Biochemist: The surface our nanobody covers is a stretch of strands, loops and helix on a bacterial SAM-dependent methyltransferase, where hydrophobic side chains lie among charged ones.

The target sequence is MSGAPEEGTETLDELRAYDLKILQQRDGYRFSLDPLLLCAFSCLTEGGRGIDLGTGSGIIPLVLARRCPGSTFVGVEFQERMAHLAERNVHLNGLAERIAILREDVLGLRRRFPVSSFDLVLSNPPYRRRGTGKISPRAGRDDARHESTATLADFLESAKYLVKTTGRICFIYHPARLPELMAHAASLKLACLRLRLVHGTRTAPARMAMVEFAKGRRGDLEVLPPLVVRNDDYTYSAEVAELLGEYGPEGGYSTSEQ

The starting nanobody is QVQLQESGGGLVQAGGSLRLSCAASGQTSRILFVGWFRQAPGKEREFVALIIIRPGSTYYADSVQGRFTISRDNAETTVYLQMNSLKPEDTAVYYCAALLRGASVNDEDYDYWGQGTQVTVSS

The two are predicted to dock like this:
Amino acid sequence: MSGAPEEGTETLDELRAYDLKILQQRDGYRFSLDPLLLCAFSCLTEGGRGIDLGTGSGIIPLVLARRCPGSTFVGVEFQERMAHLAERNVHLNGLAERIAILREDVLGLRRRFPVSSFDLVLSNPPYRRRGTGKISPRAGRDDARHESTATLADFLESAKYLVKTTGRICFIYHPARLPELMAHAASLKLACLRLRLVHGTRTAPARMAMVEFAKGRRGDLEVLPPLVVRNDDYTYSAEVAELLGEYGPEGGYSTSEQ
Amino acid sequence: QVQLQESGGGLVQAGGSLRLSCAASGQTSRILFVGWFRQAPGKEREFVALIIIRPGSTYYADSVQGRFTISRDNAETTVYLQMNSLKPEDTAVYYCAALLRGASVNDEDYDYWGQGTQVTVSS
Repeated sequence: MSGAPEEGTETLDELRAYDLKILQQRDGYRFSLDPLLLCAFSCLTEGGRGIDLGTGSGIIPLVLARRCPGSTFVGVEFQERMAHLAERNVHLNGLAERIAILREDVLGLRRRFPVSSFDLVLSNPPYRRRGTGKISPRAGRDDARHESTATLADFLESAKYLVKTTGRICFIYHPARLPELMAHAASLKLACLRLRLVHGTRTAPARMAMVEFAKGRRGDLEVLPPLVVRNDDYTYSAEVAELLGEYGPEGGYSTSEQ
Repeated sequence: QVQLQESGGGLVQAGGSLRLSCAASGQTSRILFVGWFRQAPGKEREFVALIIIRPGSTYYADSVQGRFTISRDNAETTVYLQMNSLKPEDTAVYYCAALLRGASVNDEDYDYWGQGTQVTVSS
């Protein structure tokens, strides 16, 4: 399994804060800041088991493996090319003993795992316009070509099946779909425990929402202070700068964070 | 191709123990999951336990949690099912199955199955 980028179609980038090297498609899906924000929002205790629904390049399991020593992860990816890229990234970073990549549709995960198998279920689901099946650029252009029909509701239903009663489900998604997401969660009897909105600047409308759900218990929603990505002068806010750490120019960079 | 061979079944008294083995041969480096399933007469096949070969994570059906342990050898070619505190309702044919990397999306079953080994628990 090659750890070198394919010339002309791939790049090798570094996340120095996490001691990670990441192969990415040059012209296809490239991860944004959103996976890193979701990892920071999420909690997994040492020894826990996590699963990432729609893992893409594998960035979420990779970051969490660095943040959560002793934990293990499964990354689920429908597209063969992306699942293979994720496997290469796991190998490249020496994390094959902690991360497995499963090529599977989220609709099929009930066939693979018993109910209540994971302490933490994460997802940055593909954006789908209502009734079209199209995917956002953030989720990658290839998803539509491989005919997955999984909806936001399907992602949440799968997450409920997979999560332990003591576990947590953490999603990052578009605020415009928040009413729909909350309605699905209510119909599935999931408690929404935390909400944090992400704003590009302090005066901009929220561009993403991070939500935490649990099954089997009730609790009042805590709406967390907003996450602001950039100051008015477009430098990173203190919180985001600390999350991203210092960037060196060696071997690549991750300048696509918005 | 992968071939799977179960062994270790037999007759045991309630409260007893057995250890089943699932030996894999062929293209074993492609194995992602190994699962144990069981089928009692007149019933549908049911899930028992699963191991992801790497990272070694294990998962169990509620009916066997705390009594059964799935594990693998260091060479990752043999998977075991240690069955303790056996009950008459554990009587079944036990099958091991393997899911390979790159398996077809939407397959309803595992890629390869063993022939099965009988476990009979007498009261």

Structural biologist: Every structure and binding outcome here comes from computation, not experiment. Numbering runs sequentially along each chain rather than by an antibody scheme. Each mutant is built on the best design so far, the parent, and compared with it.

Biochemist: Take Y to H at position 110, in CDR3, where the tyrosine grazes the target's R111 and R112. Is predicted binding preserved, improved or reduced?

Structural biologist: Preserved, and the parent stays. The histidine makes no lasting contact, and the binder's S57 loses its hydrogen bond to the target's T72. Neither change seems to cost much here.

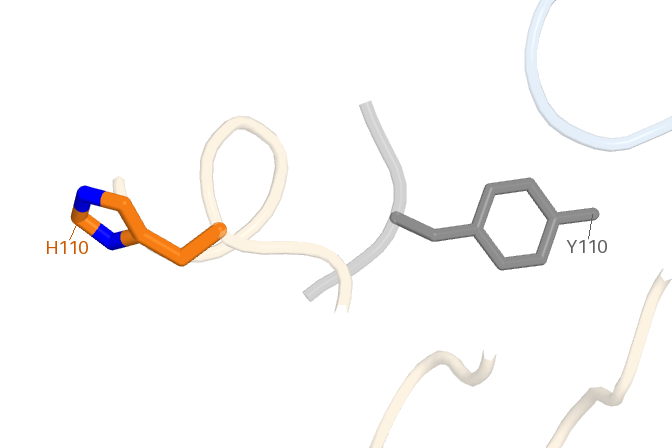
Y to H at position 110, with the old side chain gray and the new one orange; target residues, blue in these close-ups, are too distant to appear. Throughout, dashed lines are the polar contacts of just the one model drawn; a bond that most other predictions lack is treated as absent in the text.

Biochemist: How does a mutant with S to Y at position 57 and R to K at position 101 compare? S57 in CDR2 hydrogen-bonds to the target's T72, and R101 in CDR3 forms a salt bridge with its E87.

Structural biologist: It is predicted to bind far worse, with no reliable placement on the target. Tyrosine may crowd the serine's site, or lysine may reach E87 less well; the effects can't be separated.

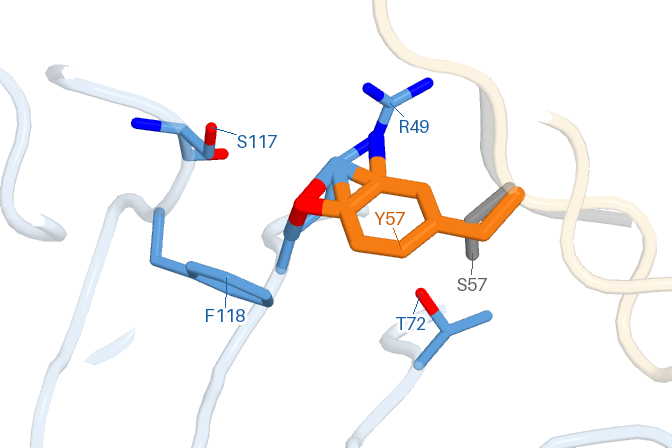
S to Y at position 57, with target R49, T72, S117 and F118.

Biochemist: CDR2's Y59 rests against the target's R49, F113, P114, S117 and F118. Which way does Y to R at position 59 shift affinity?

Structural biologist: Sharply downward, by prediction, and the binding geometry becomes uncertain. Arginine probably suits this largely hydrophobic patch poorly, and it would bring positive charge near R49.

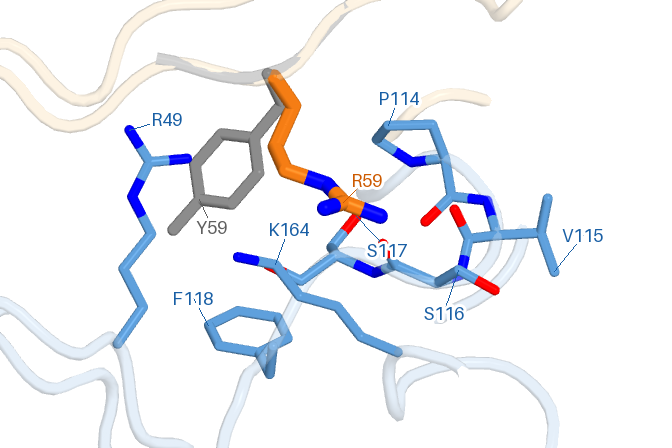
Y to R at position 59, with target residues including R49, P114, S117 and F118.

Biochemist: How would R to V at position 54, with L to Y at position 99, change engagement? R54 in CDR2 skims the target's A96 and A100, while L99 in CDR3 leans on its R112.

Structural biologist: Modelled engagement weakens greatly, and no trustworthy complex emerges. Losing the long, charged arginine could matter, as could the extra bulk at 99, but neither can be singled out.

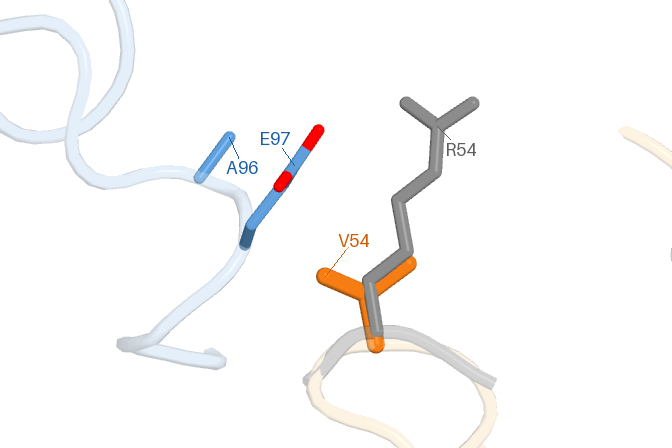
R to V at position 54, with target A96 and E97.

Biochemist: Does Y to D at position 110 preserve, improve or reduce binding? The tyrosine still lies lightly against the target's R111 and R112.

Structural biologist: Predicted binding is greatly reduced, with no dependable pose. An acid near arginines sounds attractive, but the ring may help support CDR3, which histidine could partly do and aspartate could not.

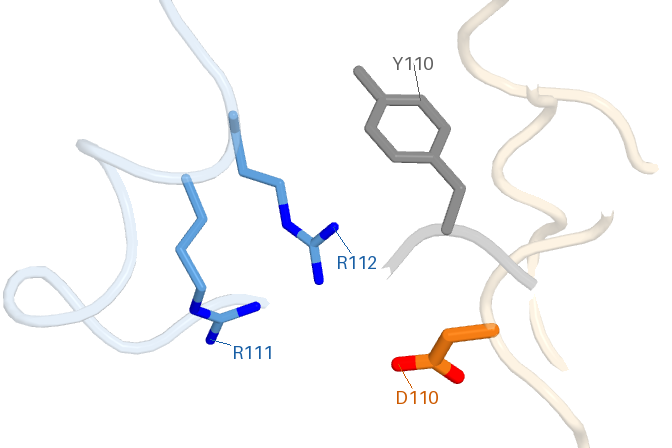
Y to D at position 110, with target R111 and R112.

Biochemist: D107 in CDR3 also brushes the target's R111 and R112. After D to G at position 107, how does the mutant compare?

Structural biologist: It is predicted to bind far better and becomes the parent. Glycine touches the same arginines just as lightly, so the contacts don't explain the gain. Perhaps its backbone freedom lets the loop settle more comfortably.

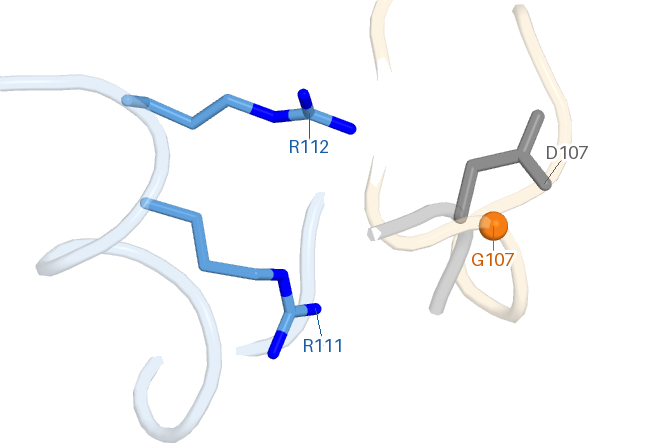
D to G at position 107, with target R111 and R112.

Biochemist: CDR1's F33 sits against the target's L102 and F113, and CDR2's L50 also meets F113. Where does affinity go with F to Y at position 33 and L to F at position 50?

Structural biologist: Expected affinity falls steeply, and the binder has no convincing placement. Both replacements add bulk around F113, and one adds a polar hydroxyl. That patch may be too snug, though either replacement could be responsible.

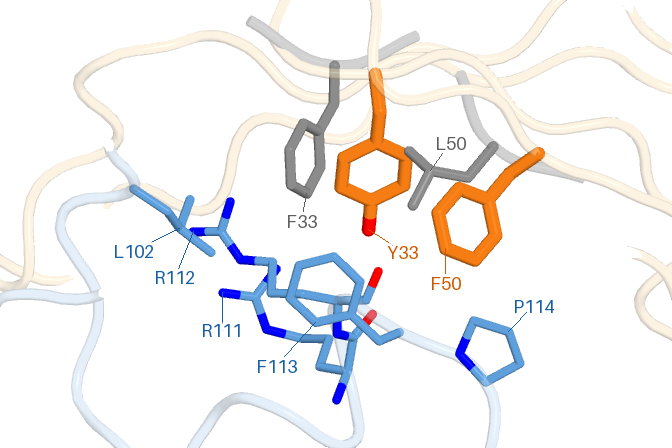
F to Y at position 33 and L to F at position 50, with target residues including L102, R112 and F113.

Biochemist: What does Y to H at position 110 do to engagement now that the parent carries G107? Here the tyrosine just grazes the target's R112.

Structural biologist: It greatly weakens predicted engagement. Histidine again has no stable contact, and a new salt bridge from the binder's D111 to the target's R112 doesn't compensate. A replacement tolerated earlier is costly here, perhaps because the glycine-containing loop depends more on tyrosine.

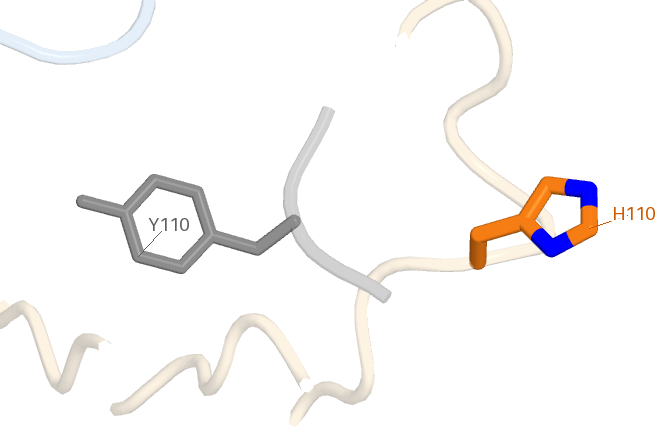
Y to H at position 110, with no target residue near enough to draw.

Biochemist: V105 in CDR3 nestles against the target's F78, R103 and E104. Is binding preserved, improved or reduced by V to W at position 105?

Structural biologist: Reduced, according to the prediction. Tryptophan keeps F78 but loses R103 and E104. The large ring probably cannot sit where the compact valine does.

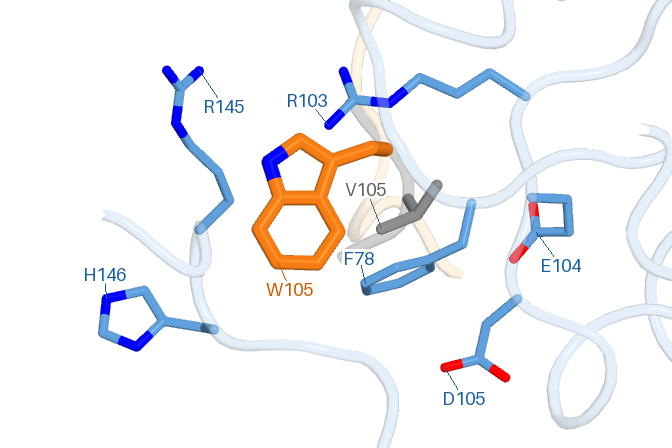
V to W at position 105, with target residues including F78, R103 and E104.

Biochemist: How does G to E at position 102 compare with the parent? This CDR3 glycine makes glancing contact with the target's E80, E87 and R103.

Structural biologist: The mutant is predicted to bind worse. The glutamate finds no steady partner, although the binder's R101 regains its salt bridge to E87 and its D109 gains a backbone hydrogen bond with the target's R112. Nearby acids may repel the glutamate, or the loop may need glycine's flexibility.

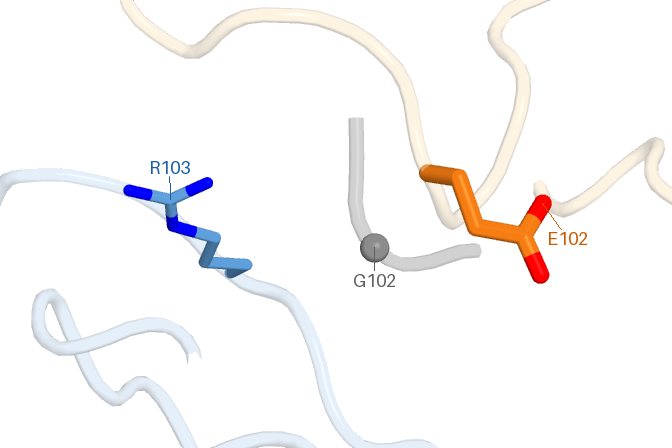
G to E at position 102, with target R103.

Biochemist: Which way does S to G at position 57 move affinity? The serine hydrogen-bonds to the target's T72.

Structural biologist: Downward, in the model. Glycine loses that bond and only brushes the target's R49, while the binder's R54 picks up contact with A96. This suggests a polar side chain is useful at 57.

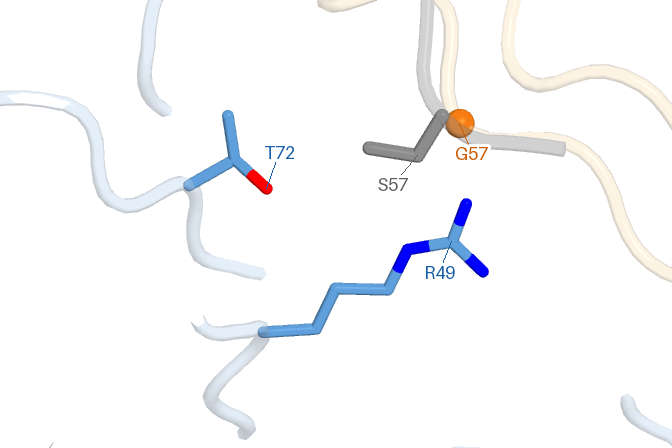
S to G at position 57, with target R49 and T72.

Biochemist: How would S to N at position 57, with D to E at position 109, affect engagement? S57 has its bond to T72, and CDR3's D109 lightly touches the target's R112.

Structural biologist: Predicted engagement strengthens, and both replacements pass into the new parent. Asparagine keeps the T72 hydrogen bond and also lies against R49, while E109 remains marginal to R112. The added contact is a plausible reason, but neither replacement is assessed alone.

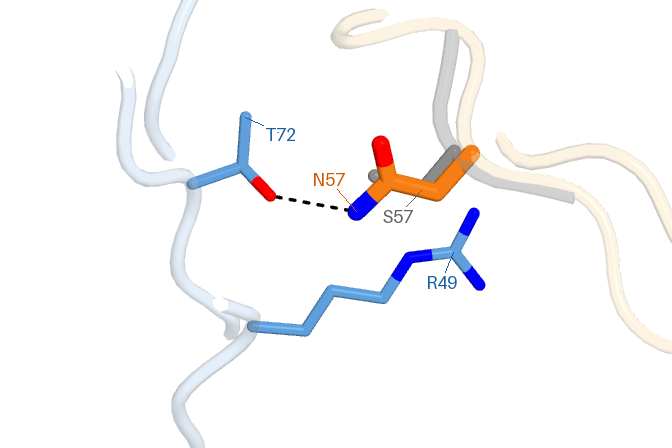
S to N at position 57, with target R49 and T72.

Biochemist: In this parent, Y59 covers the target's F113, P114, S117 and F118. Does Y to L at position 59 preserve, improve or reduce binding?

Structural biologist: It greatly reduces computed binding. Leucine retains F113, P114 and S117 but misses F118, and the binder's F33 loses contact with the target's R112. Hydrophobicity alone seems insufficient; the ring's reach and flat shape probably matter.

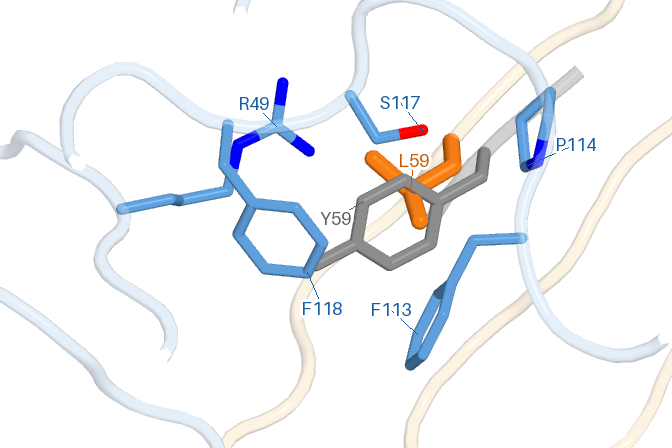
Y to L at position 59, with target R49, F113, P114, S117 and F118.

Biochemist: And how does Y to E at position 110 compare, given the tyrosine's faint contact with the target's R112?

Structural biologist: It is expected to bind far worse, and its placement is unreliable. As with aspartate, a complementary charge doesn't substitute for the ring, which fits a role for tyrosine in shaping the loop.

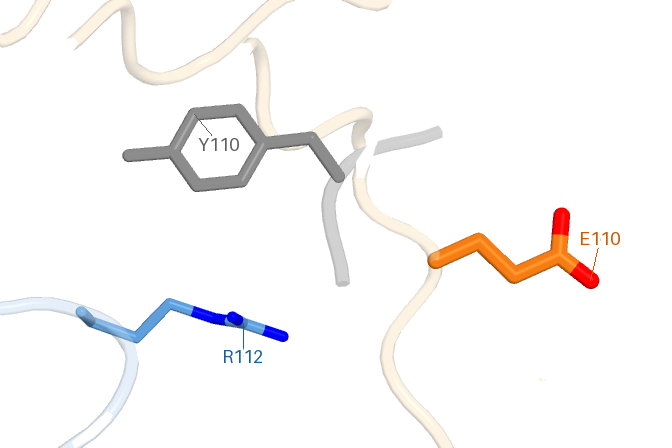
Y to E at position 110, with target R112.

Biochemist: Where does affinity go with Y to I at position 59 and L to Y at position 99? Y59 covers the target's F113, P114, S117 and F118, and L99 meets its R112.

Structural biologist: Far downward, by prediction, and the binder adopts a different pose. I59 touches only the target's S116, while Y99 hydrogen-bonds to the R112 backbone and contacts F113 and P114. Losing the ring at 59 would fit the other replacements there, but Y99 may contribute too.

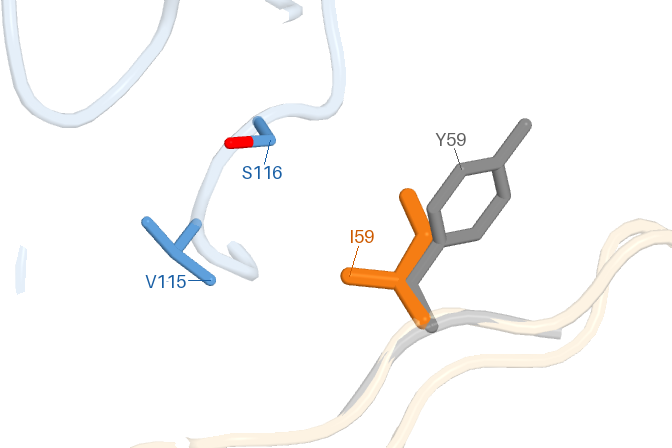
Y to I at position 59, with target V115 and S116.

Biochemist: P55 in CDR2 lies against the target's T72 and R98. How would P to I at position 55 change engagement?

Structural biologist: It strengthens modelled engagement, so this mutant becomes the parent. Isoleucine gives up T72 and rests along E97, R98 and I99. Its branched side chain may fit that stretch better, and removing proline may relax the loop.

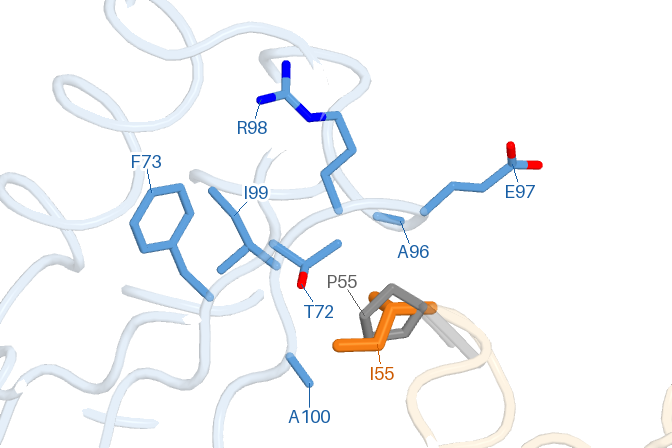
P to I at position 55, with target residues including T72, E97, R98 and I99.

Biochemist: Which design comes out best overall?

Structural biologist: That last one, carrying P to I at position 55, S to N at position 57, D to G at position 107 and D to E at position 109. It is predicted to bind far better than the starting nanobody, with a confidently modelled interface.

Its sequence is QVQLQESGGGLVQAGGSLRLSCAASGQTSRILFVGWFRQAPGKEREFVALIIIRIGNTYYADSVQGRFTISRDNAETTVYLQMNSLKPEDTAVYYCAALLRGASVNGEEYDYWGQGTQVTVSS

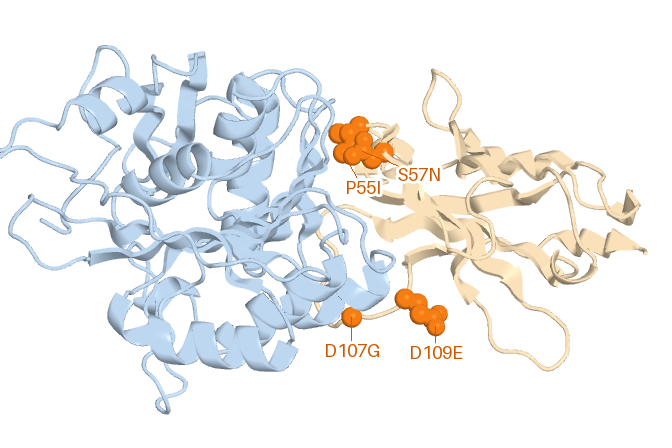
The final complex, with the target pale blue, the binder pale orange and side chains that differ from the start as orange spheres.

Biochemist: So what does this target want from a binder?

Structural biologist: The predictions favor close-fitting hydrophobic coverage of the target's L102, F113, P114 and F118, supplied by the binder's L32, F33, F47 and especially the aromatic Y59. In CDR2, they favor isoleucine at 55 along the target's E97 to I99, and a small polar side chain at 57 that hydrogen-bonds to T72. In the final model, the binder's R54 also forms a salt bridge with E97, and T58 a backbone hydrogen bond with R49.

In CDR3, they favor leucine at 99 against the target's R112, compact valine at 105 by F78, glycine at 102 and 107, and tyrosine at 110 despite its sparse contact. The binder's G107 and E108 end up making backbone hydrogen bonds with the target's R111 and R112, respectively.

They argue against losing the ring at 59, stripping the side chain from 57, putting tryptophan at 105, or placing acids at 102 or 110 just because arginines are nearby. Extra bulk at 33, 50 or 99 also looks risky, though that evidence comes only from paired replacements.